A phenylalanine on a loop was the most distinctive residue of this site, with side chains from three binder helices gathered around it. It belonged to our target, an AraC effector-binding domain-containing protein from Lactobacillaceae, and the binder was an 87-residue minibinder. Every structure here was computed, and every verdict on binding is a prediction from a modeled interface, with nothing measured.

The target sequence, possibly one domain of the protein, was: MSFEIVTLSKQLIAGLTTVLPTPESFDDISAMSKVKSEYLKKYKQEASKLAKFAQDENVYGINFNDANQNYLVGVKVNDVPTGYASFSTPAGIFAKFTTKAADRNQIDQFIGAAYGELGQSDEYGIGGNYNLEVVNNFVNDADTFTLFLPAVKK

The starting design was: MRPLTPEEEQEAYQAAKRKLMAAILDPGRRPAEGLTREEARAVLRQLRAAAEDKREMSNVYWLLGGAPGFLERLLEELERRYGEEER

The two are predicted to dock like this:
């Protein structure tokens, strides 16, 4: 697996958020994938309310950690509509990974592999406690999945 | 002291993980600060096991690698304090 280094500007994502279960072991992340999958189905039923604020047709996912493991799913916006959660990604460099869309468990295994690749890189390291998922054509069964991991130069 | 059952060890590990995720957000805090002895030992055993498997280690980077150097400092602290008694 390989990655590109890209520079992204600040992005503001508005949407719905949930808490993910902590995996019981490092070799099995399926409990997180199950919750994400169920939540994305729920989001899809309600997504039309957000679409009018969206700056593009992509769906954005933010995995971010605090005392909990959290997942936000939404759209890129200029301003957060009242009643929605938000996450702001700082401007900076990111490691970009792209794969063909697949079921949620396969996507989360891809995310894990991407972290292993970046975490073991001689040139770059993991630069933050969140990541950015981008899914094109979400409503019409997505065809690509793109992951941006915040990166720092070693 | 008696060995923990697998269920007790898993509970200690889950509690420790929540504390570690909070610690990632606070650079002035030692990575293992606030862990009980049982929690710290459970984390060390899990990290040692994960180091033997590339896929598990990749997931360690996903779940604990969020601040530069955090995972390395965590391992160093745990090994220093508990490494001999857990081998």
């Amino acid at each position: 697996m390989s990655f590109e280094i890209v520079t992204l500007s600040k992005q503001l994502i508005a949407g719905l958020t949930t808490v993910l279960p902590t995996p019981e072991s490092f070799d099995d992340i399926s409990a997180m994938s199950k919750v994400k999958s169920e939540y994305l189905k729920k989001y899809k039923q309600e997504a039309s309310k957000l679409a009018k604020f969206a700056q593009d047709e992509n769906v954005y996912g933010i995995n971010f950690n605090d005392a909990n493991q959290n997942y936000l799913v939404g759209v890129k916006v200029n301003d957060v509509p009242t009643g929605y959660a938000s996450f702001s990604t700082p401007a900076g460099i990111f490691a970009k990974f792209t794969t063909k869309a697949a079921d949620r468990n396969q996507i989360d295994q891809f995310i894990g592999a991407a972290y292993g690749e970046l975490g073991q890189s001689d040139e770059y390291g993991i630069g933050g406690n969140y990541n950015l998922e981008v899914v094109n054509n979400f409503v019409n069964d997505a065809d690509t999945f793109t992951l941006f991991l915040p990166a720092v130069k070693k | 002291m008696r060995p923990l059952t697998p269920e007790e060890e898993q509970e200690a590990y889950q509690a420790a993980k929540r504390k570690l995720m909070a610690a990632i957000l606070d650079p002035g805090r030692r990575p293992a600060e606030g862990l009980t002895r049982e929690e710290a030992r459970a984390v060390l055993r899990q990290l040692r096991a994960a180091a033997e498997d590339k896929r598990e280690m990749s997931n360690v980077y996903w779940l604990l690698g969020g601040a530069p150097g955090f995972l390395e400092r965590l391992l160093e602290e745990l090994e220093r304090r508990y490494g001999e008694e857990e081998r």

That phenylalanine, F26, lay between the target's acidic E24 and D27. Nearby, target helices received Y61 and W62 from the binder's third helix, while the binder's first helix reached a second target loop, around N65. Each candidate was made from the running best, initially the starting design, and compared with it.

We begin in the third helix, where the V60->F mutation was predicted to hurt binding. Valine had rested against the target's F26. The variant could not be placed reliably on the target, so we can only infer that a second aromatic ring was too bulky for that space.

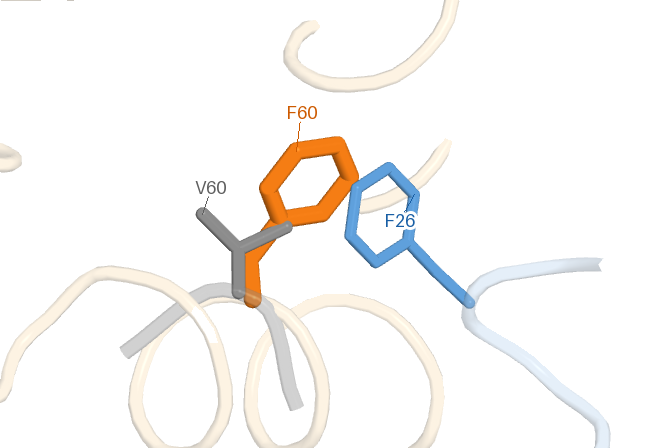
V60->F beside target F26, with the old side chain in gray, the new one in orange and target residues in blue. Each close-up shows one of several predicted models, with close polar atoms joined by dashes; some don't hold up in repeat predictions, and the text doesn't count them.

For V60->S, the computed verdict was strongly destabilizing for binding. No dependable model of the complex emerged, but a small, polar serine would plausibly cover the target's F26 poorly. Taken with the phenylalanine result, this suggested a need for a hydrophobic side chain of modest size.

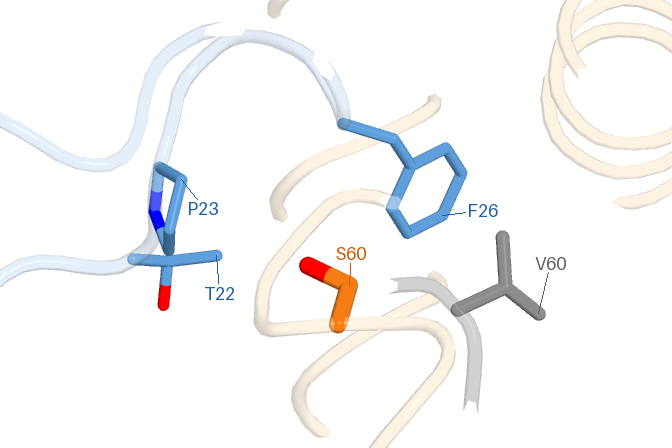
V60->S laid onto the earlier design's pose, with target T22, P23 and F26.

In terms of predicted binding, W62->R was a step backward from the running best. Tryptophan had lain among I29, M32, D108, I111, G112 and Y115 on the target's helices. The variant's placement was uncertain, though a flexible, charged side chain seemed a poor substitute on that largely nonpolar surface.

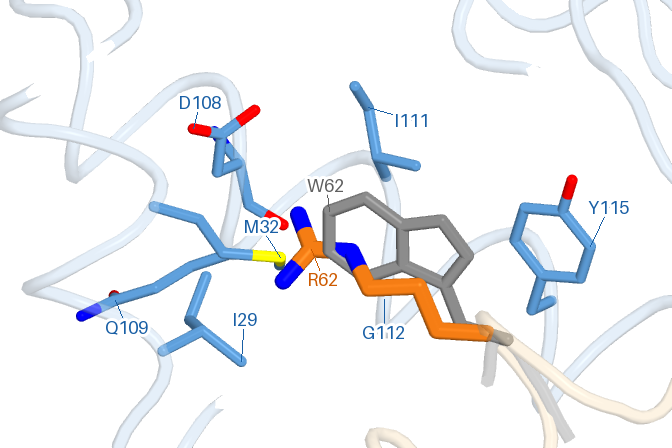
W62->R laid onto the earlier design's pose, with target I29, M32, D108, I111 and Y115.

Over in the first helix, the L25->H mutation was modeled as neutral for binding. Leucine had touched the target's D66. Histidine lay against both N65 and D66, hydrogen-bonded to their backbones, and formed another hydrogen bond with target N129. Why no gain? Polar groups must give up water to bond with each other, and perhaps that trade came out even.

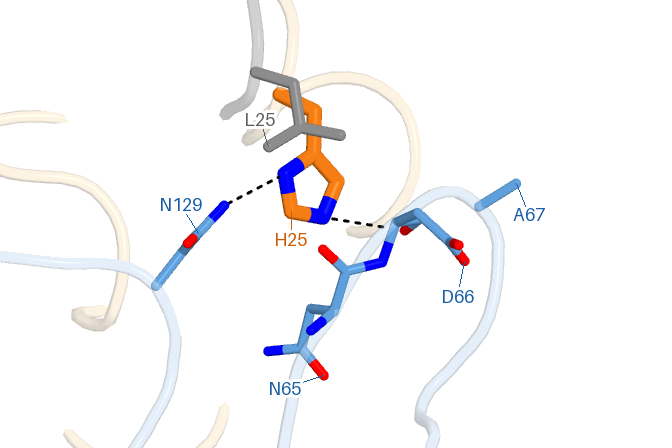
L25->H with target N65, D66 and N129.

The next candidate carried R18->L, and its predicted verdict was neutral for binding. Neither arginine nor leucine held a lasting contact with the target from this first-helix position, so removing the charge apparently changed little at the interface.

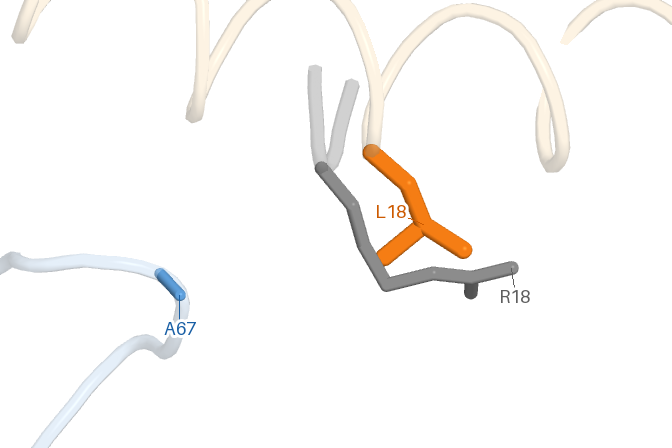
R18->L near target A67.

For expected binding, W62->V was a long step backward from the running best. Tryptophan had spanned the target's helical patch from I29 and M32 across to Y115. The valine variant gave no trustworthy arrangement to inspect, but the loss suggested that being hydrophobic was not enough without the ring's breadth.

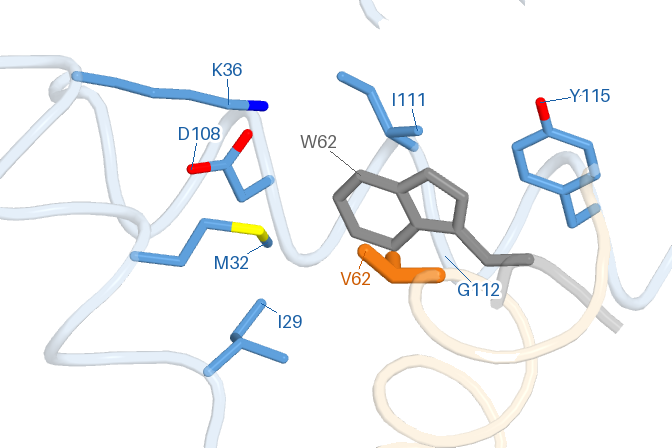
W62->V with target I29, M32, I111 and Y115.

The R18->M mutation hurt predicted binding. Arginine had no steady partner on the target, and the methionine variant could not be positioned with confidence. Since leucine had been tolerated here, the contacts left this result unexplained.

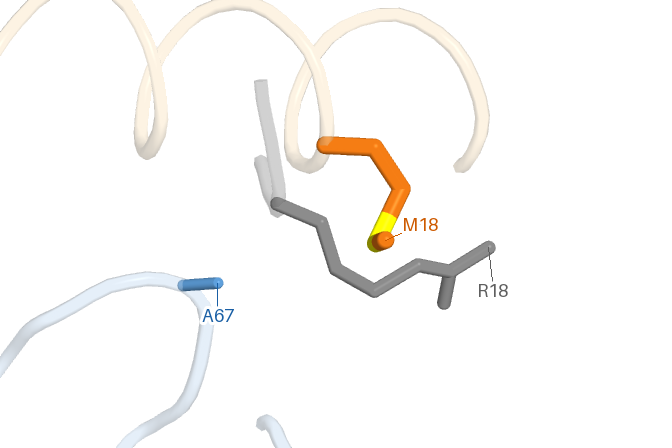
R18->M near target A67.

With E56->A, the computed verdict was strongly stabilizing for binding, and this candidate became the running best. Glutamate, in the third helix, had touched the target's F26 and D27, which put two negative charges close together. Alanine kept both contacts without the charge, so relief from repulsion was the likely explanation.

The surroundings shifted too. Binder Y13, K17 and M21 picked up contacts with target S25, F26 and N68, respectively, while binder N59 no longer leaned on F26 and binder L63 left target P23.

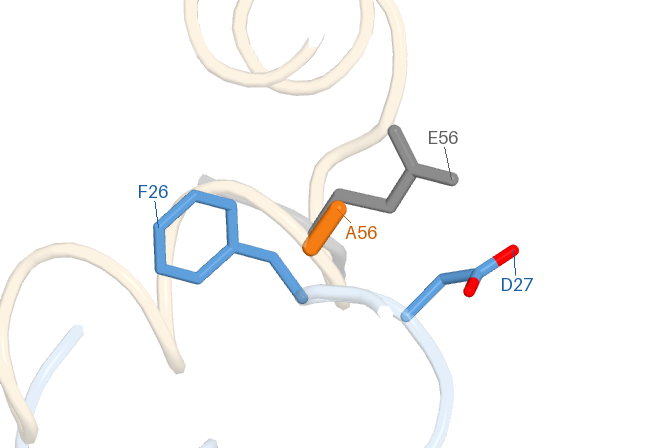
E56->A with target F26 and D27.

In terms of modeled binding, W62->R, now tried with A56 in place, was a step down from the running best. This time we could see the contacts. Arginine kept the target's M32, I111 and Y115, and made both a salt bridge and a backbone hydrogen bond with D108. However, it lost G112 and brought its positive charge near the target's K36. Elsewhere, binder Y13 and A22 parted from target E24 and A67. The salt bridge apparently could not repay those costs.

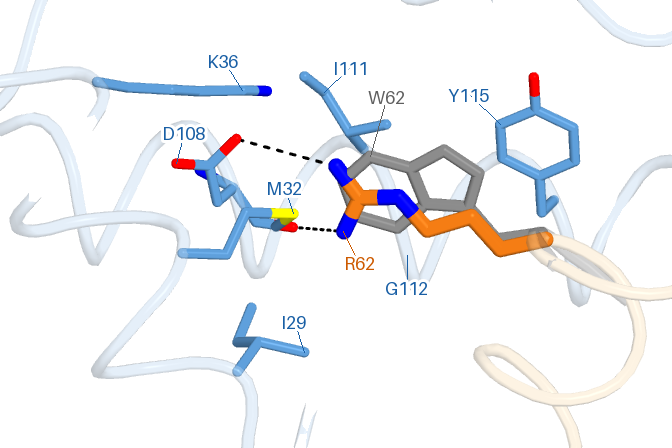
W62->R with target M32, K36, D108, I111 and Y115.

The K17->L mutation was predicted to help binding greatly, and it joined A56 in the running best. Lysine, in the first helix, had lain along the target's T22 and F26 and hydrogen-bonded to the backbone of P23. Leucine gave up that bond but kept T22 and F26, while binder L63 traded target Q69 for P23. Probably a nonpolar side chain suited the edge of F26 because it could be buried without stripping water from a charge.

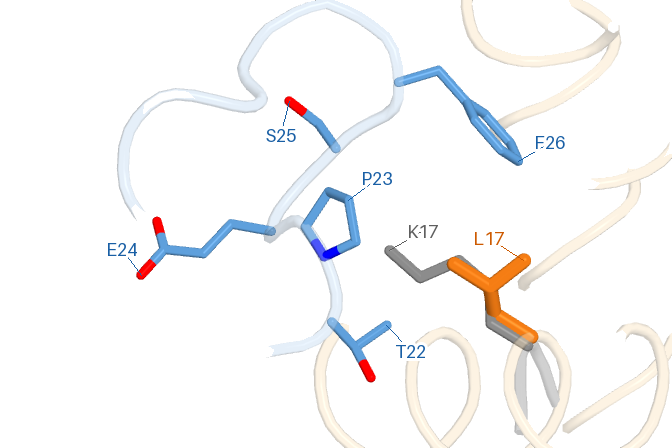
K17->L with the target loop from T22 to F26.

For A22->W, the verdict on predicted binding was neutral. Alanine, in the first helix, had touched the target's A67, and tryptophan reached D66 as well. That polar loop may have offered a large ring little useful surface to bury.

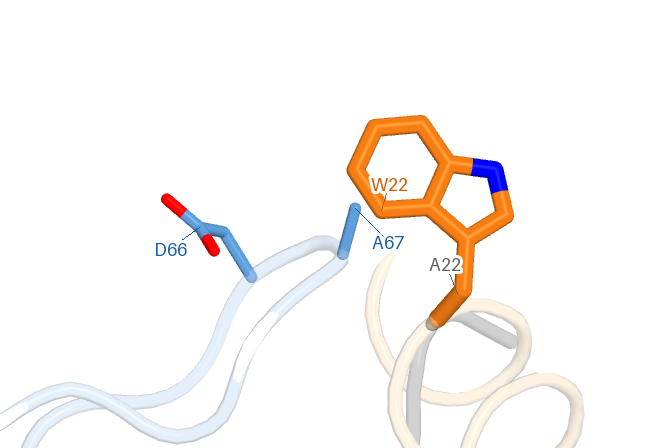
A22->W with target D66 and A67.

In computed binding, A22->S was neither a gain nor a loss relative to the running best. Serine met the target's A67 just as alanine had. With both a large aromatic and a small polar residue tolerated, this position looked permissive, and alanine stayed.

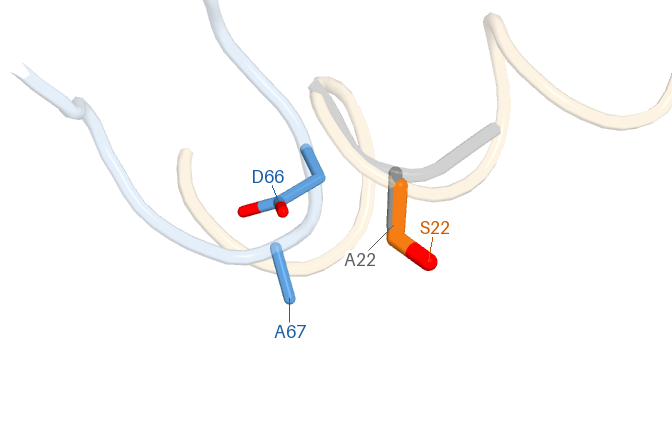
A22->S with target D66 and A67.

One position earlier, the M21->Q mutation was neutral for predicted binding. Methionine had rested on the target's N65, whereas glutamine settled against Q69. Binder L64 gained a contact with target F26, and binder Q14 lost its hydrogen bond to the backbone of target P23. These exchanges may simply have canceled.

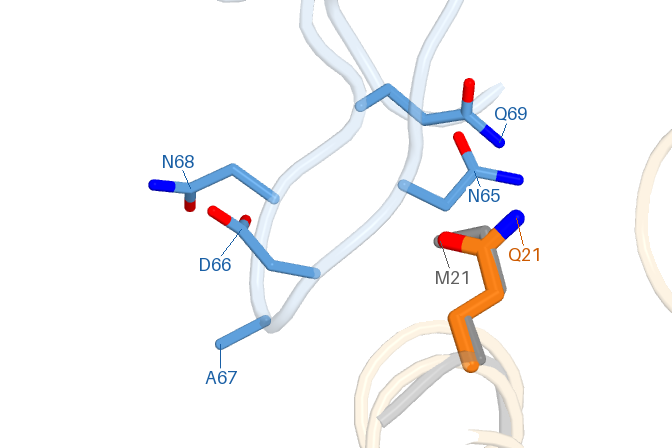
M21->Q with the target loop from N65 to Q69.

Back in the third helix, the modeled verdict on A56->Y was destabilizing for binding. Alanine had touched both F26 and D27 of the target. Tyrosine stayed against D27 and hydrogen-bonded to it, but lost F26, and binder L63 slipped off target P23. Even easing a like-charge encounter between binder D53 and target D27 did not compensate. Alanine had now outranked both glutamate and tyrosine, suggesting that this spot suited something small and uncharged.

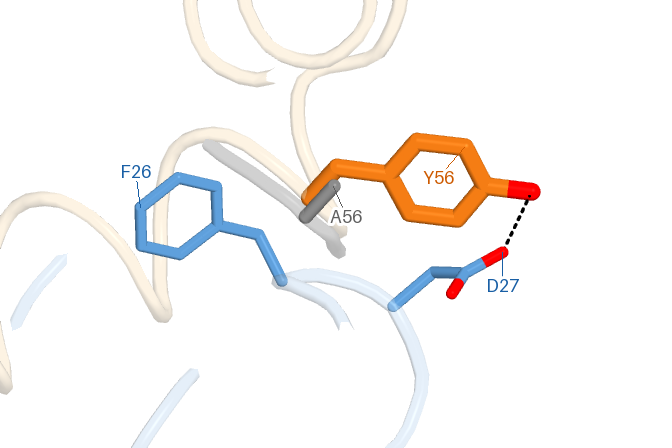
A56->Y with target F26 and D27.

In terms of predicted binding, Q10->R was an improvement over the running best, and it was carried forward. Glutamine, in the first helix, had touched the target's E24 and hydrogen-bonded to its backbone. Arginine kept the contact without the bond. Its positive charge may have suited that acidic neighbor, although no salt bridge appeared.

Nearby adjustments could also have contributed. Binder Y13 gained a hydrogen bond to the backbone of target F26, and binder Q14 and V43 reached E24 and F26, respectively. In exchange, binder A50 and L63 lost touch with target F26 and P23.

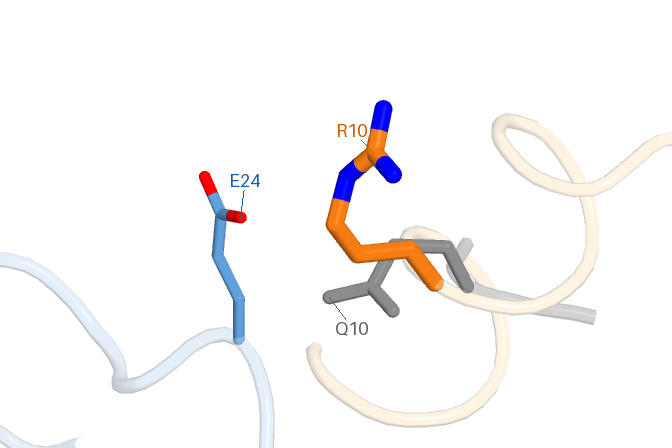
Q10->R with target E24.

In the second helix, the L47->M mutation was computed to be neutral for binding. Leucine had sat against the target's F26, while methionine only grazed it. Perhaps the other side chains around the ring made that looser contact affordable.

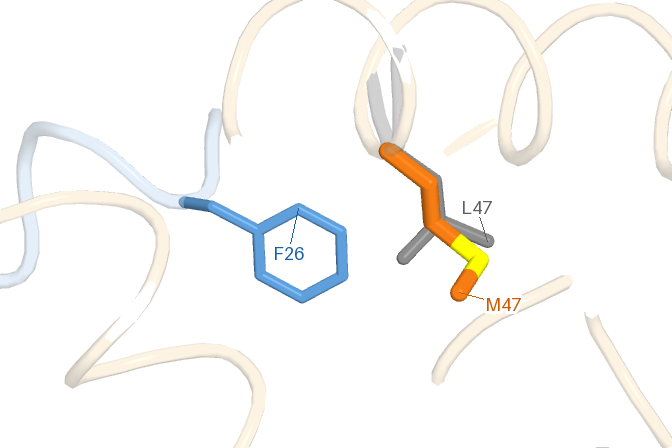
L47->M with target F26.

For W62->I, the predicted verdict was strongly destabilizing for binding. Isoleucine held on to the target's I111 and G112 but lost I29, M32, D108 and Y115. Its binder neighbor Y61 gained target G116 while losing Q120 and I126, and binder D53 moved away from target D27. As with valine, a short, branched side chain seemed unable to cover what tryptophan had covered.

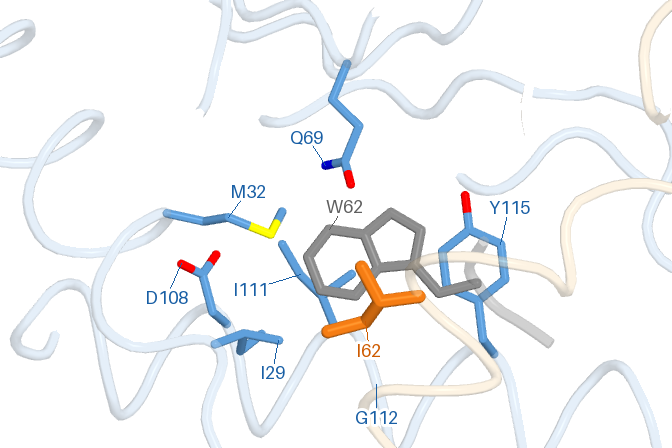
W62->I with target I29, M32, D108, I111, G112 and Y115.

The best design overall was therefore Q10->R + K17->L + E56->A, which ranked far above the start in predicted binding and had a confidently modeled interface.

Its sequence was: MRPLTPEEEREAYQAALRKLMAAILDPGRRPAEGLTREEARAVLRQLRAAAEDKRAMSNVYWLLGGAPGFLERLLEELERRYGEEER

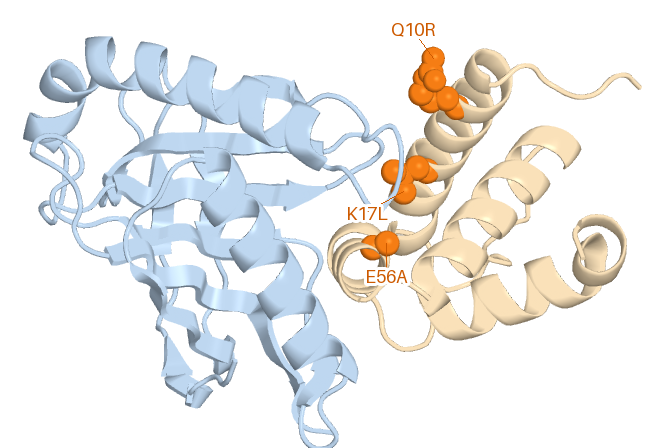
The whole final complex, with the target in pale blue, the binder in pale orange and the side chains of Q10->R + K17->L + E56->A as orange spheres.

So what did this target want from a binder? The predictions favored, first, a largely nonpolar enclosure for its F26, built from binder Y13, L17, V43, L47, A56, V60, L63 and L64, with Y13, Q46 and N59 hydrogen-bonding to the F26 backbone. Leucine did much better than lysine at position 17, and valine at 60 outranked both a bulky ring and a small polar group. Second, they favored tryptophan at 62, spread across the target's helices beside binder Y61. Arginine fell short there, and valine and isoleucine fell far short.

Third, they favored respecting the acidic residues on either side of F26, with arginine at binder position 10 near E24 and a small, uncharged residue at 56 near D27. Binder positions 21, 22 and 25, facing the second loop, tolerated the mutations tried but rewarded none, even when hydrogen bonds were added. The things to avoid, by these predictions, were negative charge or bulk at 56, a poorly sized side chain at 60, and giving up the broad ring at 62.